Researcher: The target is a ribbon-helix-helix antitoxin protein from Eubacteriales, possibly just one domain of it: MSTLTVSKERLNFTVDLLITMVVEELAKETGKDYKEVLMDFLTSKTGKALYDDSNGLWHNGPSYIADMYIDEKNHLQK

The starting binder is a nanobody, numbered sequentially along its chain: QVQLVETGGGLVQPGGSLRLSCTASGFILGIFIVTWYRQAPGKQRELVAVIITLVNVDNYTDSVRGRFTISRDNTKNMVYLQMNSLKPEDTAVYYCNVPSLNSWGQGTQVTVSS

Backbone model:
């Protein structure tokens, strides 16, 4: 039996806050402009996956998500 | 009950301007990431602009950068898309969307023709 104690509205707001923190971390790590990072992240596979409730990716912290994004971009280079 | 309504579309000549509005009911837009998409006949929807309304940070796809401006009015629970220097290639149905809520409006038609 699953325990559904978190409202969908609060969960969805948590995802947007997580994205904000991930983009901030990526901008610091890469030295790229924040606005450029925002657009690149939202259009990436990692960014799109974060909005998919079924995978539970939002349970992870911003550093994990940022690392996942960087891995995605590295594989695209290779 | 979550709803988004787009308004402000219409017929305009090349070089003209329109301001689209996105109004939310049932939730506060000002805490979410809000996007504008457009879809021309026979094409896939494409991202046009994004705003993180909480911190008022925006960006745009290259085809509209410098011509379109996304902005917010939290007191009216609205997000706008100001479209200047319109071109025939901008002809499309424009949608506002809050991706984290998977919430879309029904769209507003923008037609740019001479």

How does it sit?

Modeller: All structures and binding effects here are predictions, with no binder made or tested. The nanobody lies against the target's helices. In CDR1, I31 and F32 meet target F13, while I33 rests against target D16 and I19 and hydrogen-bonds to D16 through its backbone. Framework L47 and CDR2's V50 and I52 cover the target's greasy L38, M39 and L42, and binder D58 forms a salt bridge with target K35. In CDR3, P99 leans on target Y51, and S100 hydrogen-bonds to target N12 and D16.

Researcher: What does F32E/S100R do in the first round?

Modeller: It is a large predicted loss, leaving no reliable placement for the binder. F32 lay against target N12 and F13, and S100 was a small hydrogen-bonding partner. Both become long and charged, and either could be responsible.

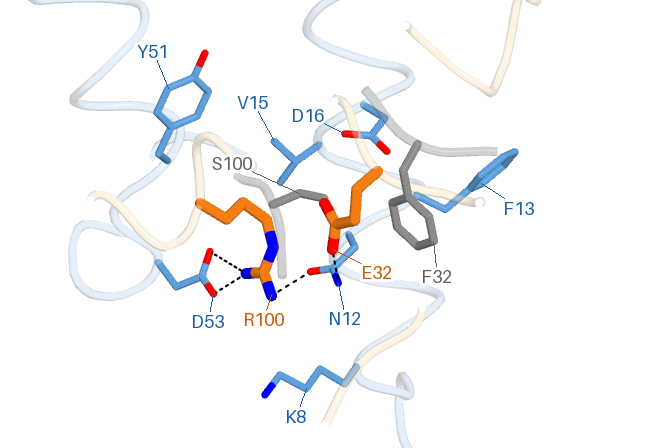
S100R and F32E near target N12, F13 and D16, with old side chains gray, new ones orange and target residues blue. Dashes in these pictures mark polar contacts in a single prediction; a bond that most other predictions lack is treated as absent in the text.

Researcher: And V50M/L101T, in CDR2 and CDR3?

Modeller: That is far inferior by the score, and the binding position becomes uncertain. V50 fitted against target L38 and L42, where a longer methionine may lack room. Threonine also replaces the leucine touching target N12.

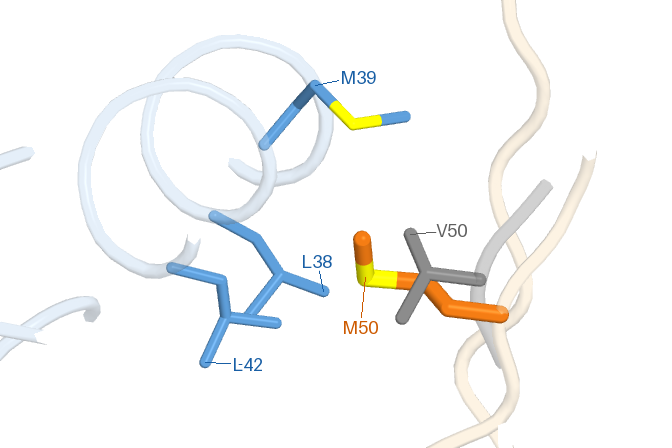
V50M beside target L38, M39 and L42.

Researcher: What about V50W/L54P/P99K?

Modeller: It is predicted to bind much worse, with no dependable arrangement. Tryptophan may crowd the V50 site, proline restricts CDR2 where L54 grazed target L17, and lysine replaces the ring that met target Y51.

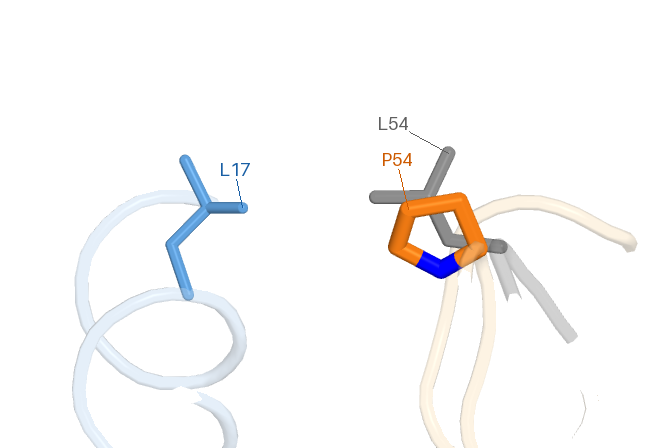
L54P near target L17, with the variant laid onto the earlier design's pose.

Researcher: How does F32H/I33R/S100H fare?

Modeller: It is expected to hurt badly, and no clear complex emerges. Arginine could in principle pair with target D16, but it removes the isoleucine beside hydrophobic I19. The histidines also alter the contacts around target N12, so the cause stays open.

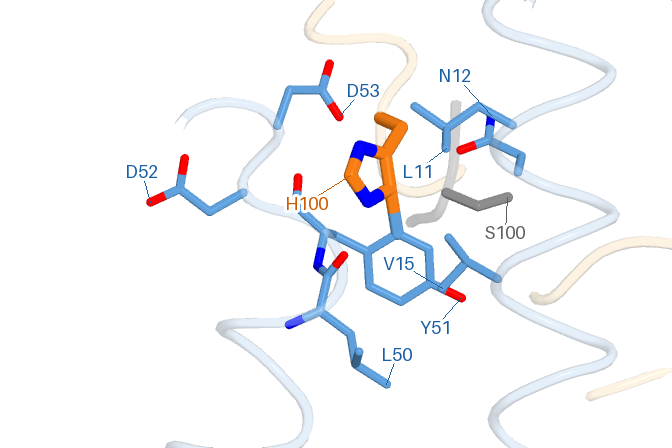
S100H among target L11, N12, V15 and Y51.

Researcher: Next is L29H/V55L, in CDR1 and CDR2.

Modeller: This is a predicted gain and becomes the working design. Neither old residue had a steady target contact, and H29 still has none, while L55 just reaches target T20. Binder I33 adds target L42 and I52 adds T20, though F32 and L101 slip off target N12. Better hydrophobic seating may explain it, but neither swap is isolated.

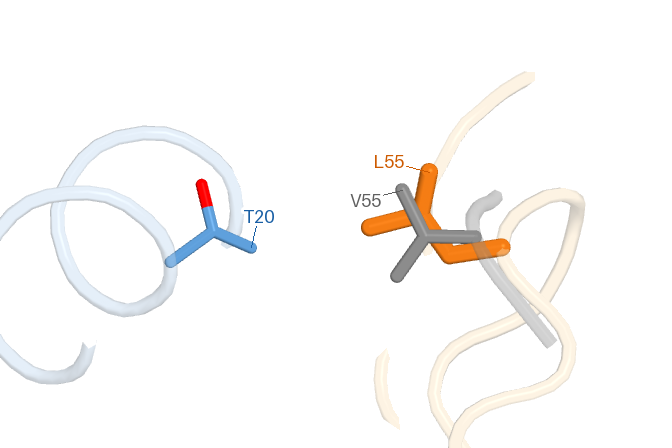
V55L beside target T20.

Researcher: On that background, what does F32L/D58E/S100D give?

Modeller: It is inferior by the score. L32 keeps target F13 and adds D16 and L17, but E58 loses the salt bridge to target K35. D100 gives up serine's hydrogen bonds to target N12 and D16, plausibly because an acid is unwelcome near D16.

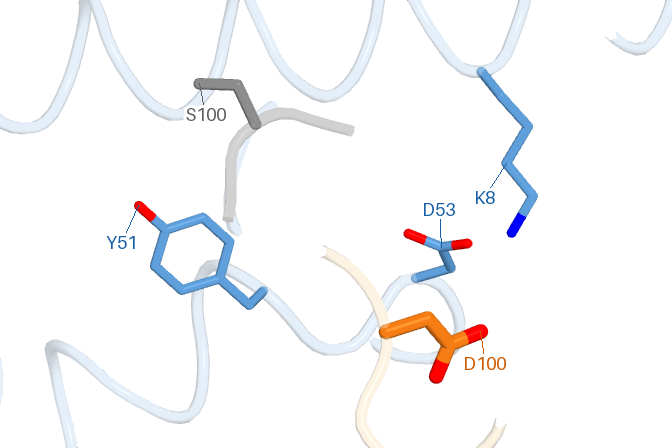
S100D near target K8, Y51 and D53, with the old binder laid onto the new pose.

Researcher: And the smaller side chains of F32G/S100A?

Modeller: They are predicted to diminish binding. G32 makes a backbone hydrogen bond to target D16 but leaves F13. A100 nestles against target N12 and Y51 without serine's hydrogen bonds. In this setting, the new contacts apparently fail to repay the old.

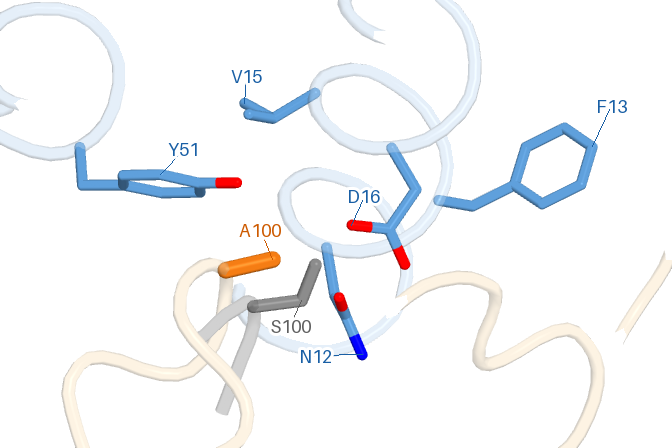
S100A near target N12, D16 and Y51.

Researcher: What happens with I33Y/P99L?

Modeller: A large predicted loss, with the binder's position unresolved. I33 sat among target D16, I19 and L42, a space that may be too tight for tyrosine. Leucine also removes proline's backbone constraint beside target Y51.

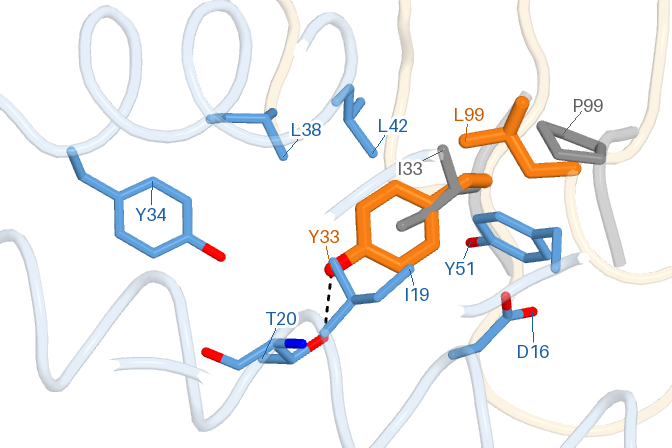
I33Y and P99L near target D16, I19, L42 and Y51.

Researcher: Suppose the pair is I33Y/N102D instead.

Modeller: That is also predicted to bind far worse and cannot be placed reliably. CDR3's N102 had no steady target contact, so suspicion falls on the tyrosine shared by both rounds, though the added charge could matter.

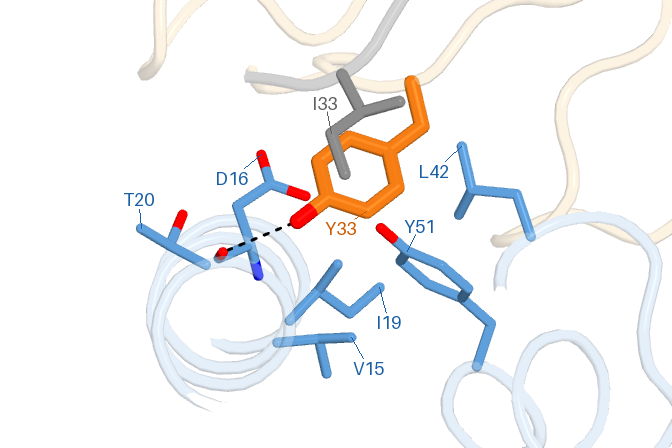
I33Y among target D16, I19 and L42.

Researcher: What about I33L/I52L?

Modeller: It is about level by the score, so the working design stays. L33 keeps target I19 and L42, and L52 keeps L38. The backbone bond to target D16 passes from binder position 33 to F32, and L54 takes up target T20 as position 52 leaves it. The D58 salt bridge and S100's backbone bond to target N12 disappear. Similarly sized aliphatic side chains seem tolerated.

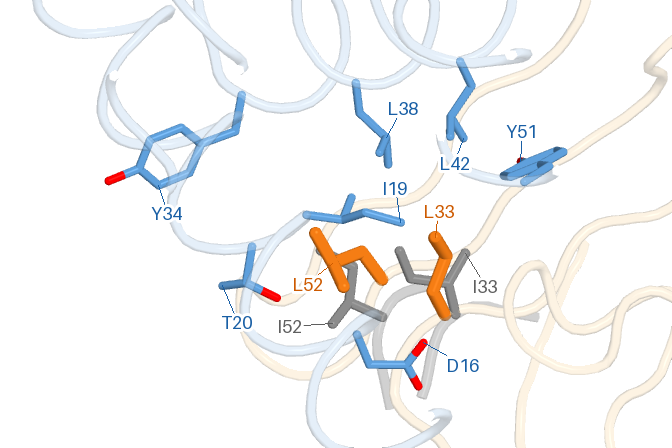
I33L and I52L near target I19, T20, L38 and L42.

Researcher: How about I31S/D58Y/P99D?

Modeller: It is expected to hurt severely, and no trustworthy fit remains. I31 only brushed the target, but tyrosine removes the charge paired with target K35, and aspartate puts an acid beside target Y51 and near D16. Their effects cannot be separated.

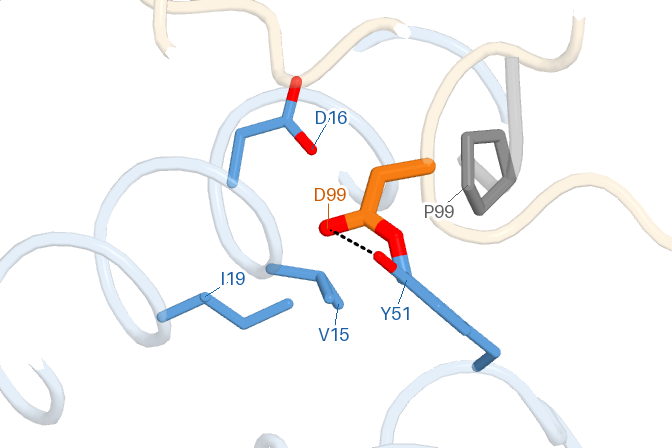
P99D near target V15, D16, I19 and Y51.

Researcher: And F32V/I33F/S100D?

Modeller: Far inferior by the score, again without a settled complex. Another aromatic ring at binder position 33 fits the idea of limited room by target I19 and L42. However, the ring against target F13 and the serine bonded to D16 are replaced too.

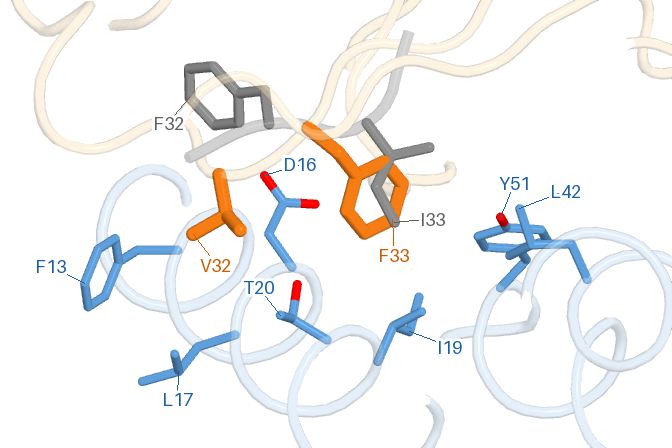
I33F and F32V near target F13, D16, I19 and L42.

Researcher: What does F32N/V50T/N59T do?

Modeller: It is predicted to diminish binding sharply, leaving the docking uncertain. Threonine matches V50's shape but brings a hydroxyl to target L38, M39 and L42. CDR2 also loses the asparagine bonded to target K35's backbone, and position 32 turns polar beside target F13.

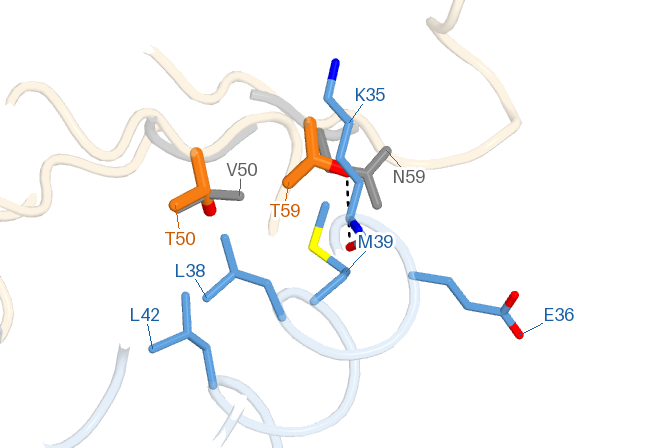
N59T and V50T near target K35, L38, M39 and L42.

Researcher: Then V57T/D58E/S100K?

Modeller: A predicted loss. In CDR2, T57 retains valine's contacts with target Y34 and K35, but E58 again fails to hold the salt bridge despite keeping the charge. K100 keeps a backbone bond to target N12, yet loses the bond to D16 and forms no salt bridge in its place.

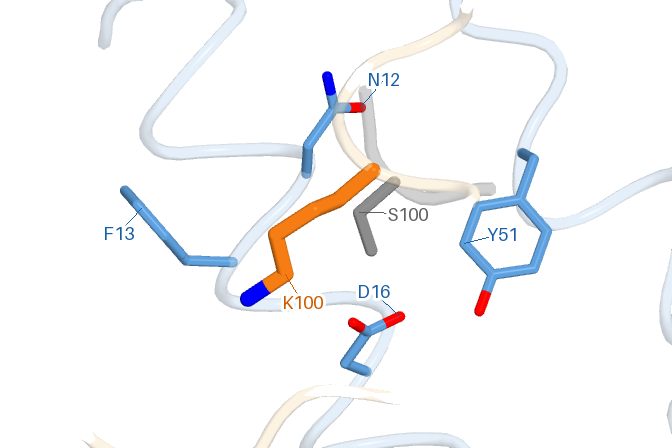
S100K near target N12, D16 and Y51.

Researcher: What comes of V34M/I52L/S100A?

Modeller: It is predicted to boost binding, and all three swaps enter the working design. The binder shifts. CDR1's M34, like the valine, has no steady target contact, and L52 keeps target T20 and L38. A100 trades serine's bonds for a backbone bond to target K8 and contact with Y51, staying against N12. Binder F32 gains target D16 and L54 gains T20, while the D58 salt bridge goes. I52L and S100A appeared earlier without an overall gain, so the combination, or an indirect effect of M34, may matter.

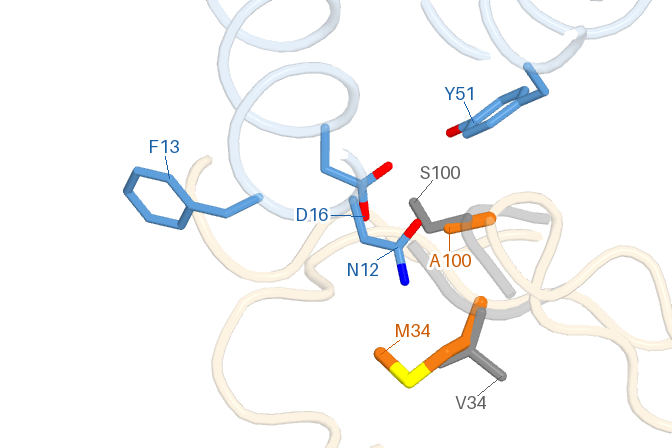
S100A and V34M, shown with target N12, F13, D16 and Y51.

Researcher: From there, what about F32Y/L55V/A100S?

Modeller: It is predicted to bind much worse, even though the D58 salt bridge returns. Y32 keeps phenylalanine's contacts. L55 had by now settled against target T20, V23, E24 and Y34, whereas the shorter valine only skims T20 and Y34. S100 loses the backbone bond to target K8. Those losses plausibly account for the drop.

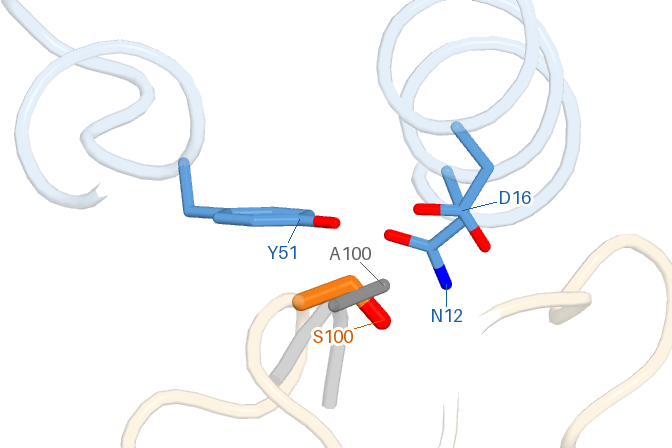
A100S near target N12, D16 and Y51.

Researcher: And I33N/D58S/P99Y?

Modeller: That is expected to hurt, and the binder moves. N33 adds hydrogen bonds to target D16 but abandons I19 and L42. Y99 leaves target Y51 and only grazes N12, while S58 stays as marginal as the aspartate had become. Extra polar bonds seem a poor exchange for hydrophobic contact here.

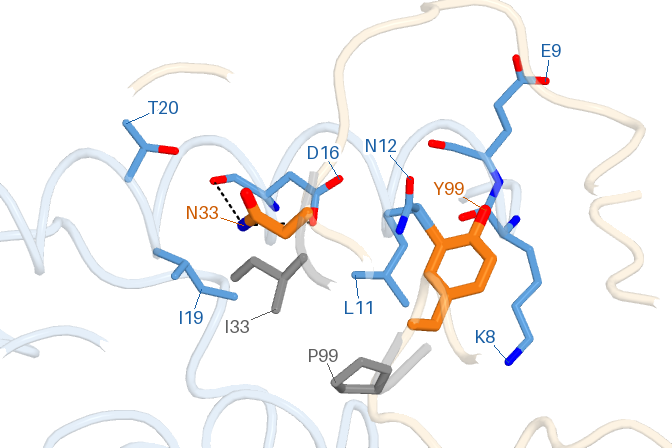
I33N and P99Y near target N12, D16 and I19.

Researcher: How does F32G/L54A/L101I fare?

Modeller: It is superior by the score and becomes the working design. G32 leaves target F13 but keeps the backbone bond to D16. A54 loosens its hold on target T20, and I101 only brushes target K8 and N12. The binder shifts, losing I33's contact with target L42, V50's with M39 and A100's with N12. Meanwhile binder T35 gains a hydrogen bond and close contact with target Y51, and V57 regains target K35. Less bulk may permit this seating, although F32G belonged to a losing pair earlier, so context seems important.

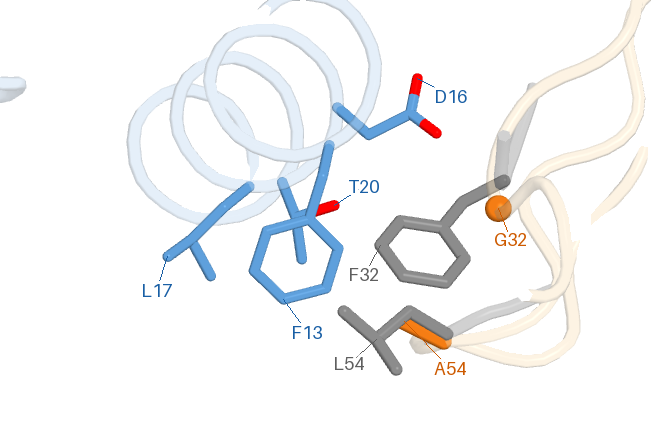
F32G and L54A near target F13, D16, L17 and T20.

Researcher: Which design is best overall?

Modeller: That one, carrying L29H/F32G/V34M/I52L/L54A/V55L/S100A/L101I. It is far superior to the start by the score, and its interface is predicted with confidence.

Its sequence is: QVQLVETGGGLVQPGGSLRLSCTASGFIHGIGIMTWYRQAPGKQRELVAVILTALNVDNYTDSVRGRFTISRDNTKNMVYLQMNSLKPEDTAVYYCNVPAINSWGQGTQVTVSS

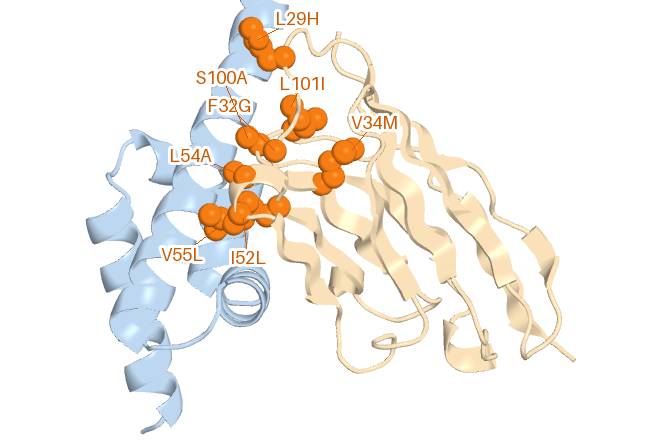
The whole final complex, with the target pale blue, the binder pale orange and side chains that differ from the start as orange spheres.

Researcher: So what does this target want from a binder?

Modeller: The predictions favor compact hydrophobic side chains against its helices, supported by backbone hydrogen bonds. Binder I33 covers target D16 and I19, and L47, V50 and L52 cover the patch of target L38, M39 and L42. Leucine at binder position 55 reaches target T20, V23, E24 and Y34, with V57 alongside and N59 bonded to target K35's backbone.

In CDR3, they favor proline at 99, against target V15, D16, I19 and Y51, and a small alanine at 100, against target L11 and V15. Target Y51 takes hydrogen bonds from binder T35 and the CDR3 backbone. CDR1's backbone bonds to target E9 through I28 and H29, and to D16 through G32, so that position needs no ring in this arrangement.

They disfavor aromatic or polar residues at binder position 33, bulkier or polar ones at 50, replacing P99, and large or charged residues at 100. The salt bridge to target K35 appears dispensable. Because every swap came with others, these preferences are inferences from combinations, and a swap that accompanies a predicted loss in one setting may still belong in a better design.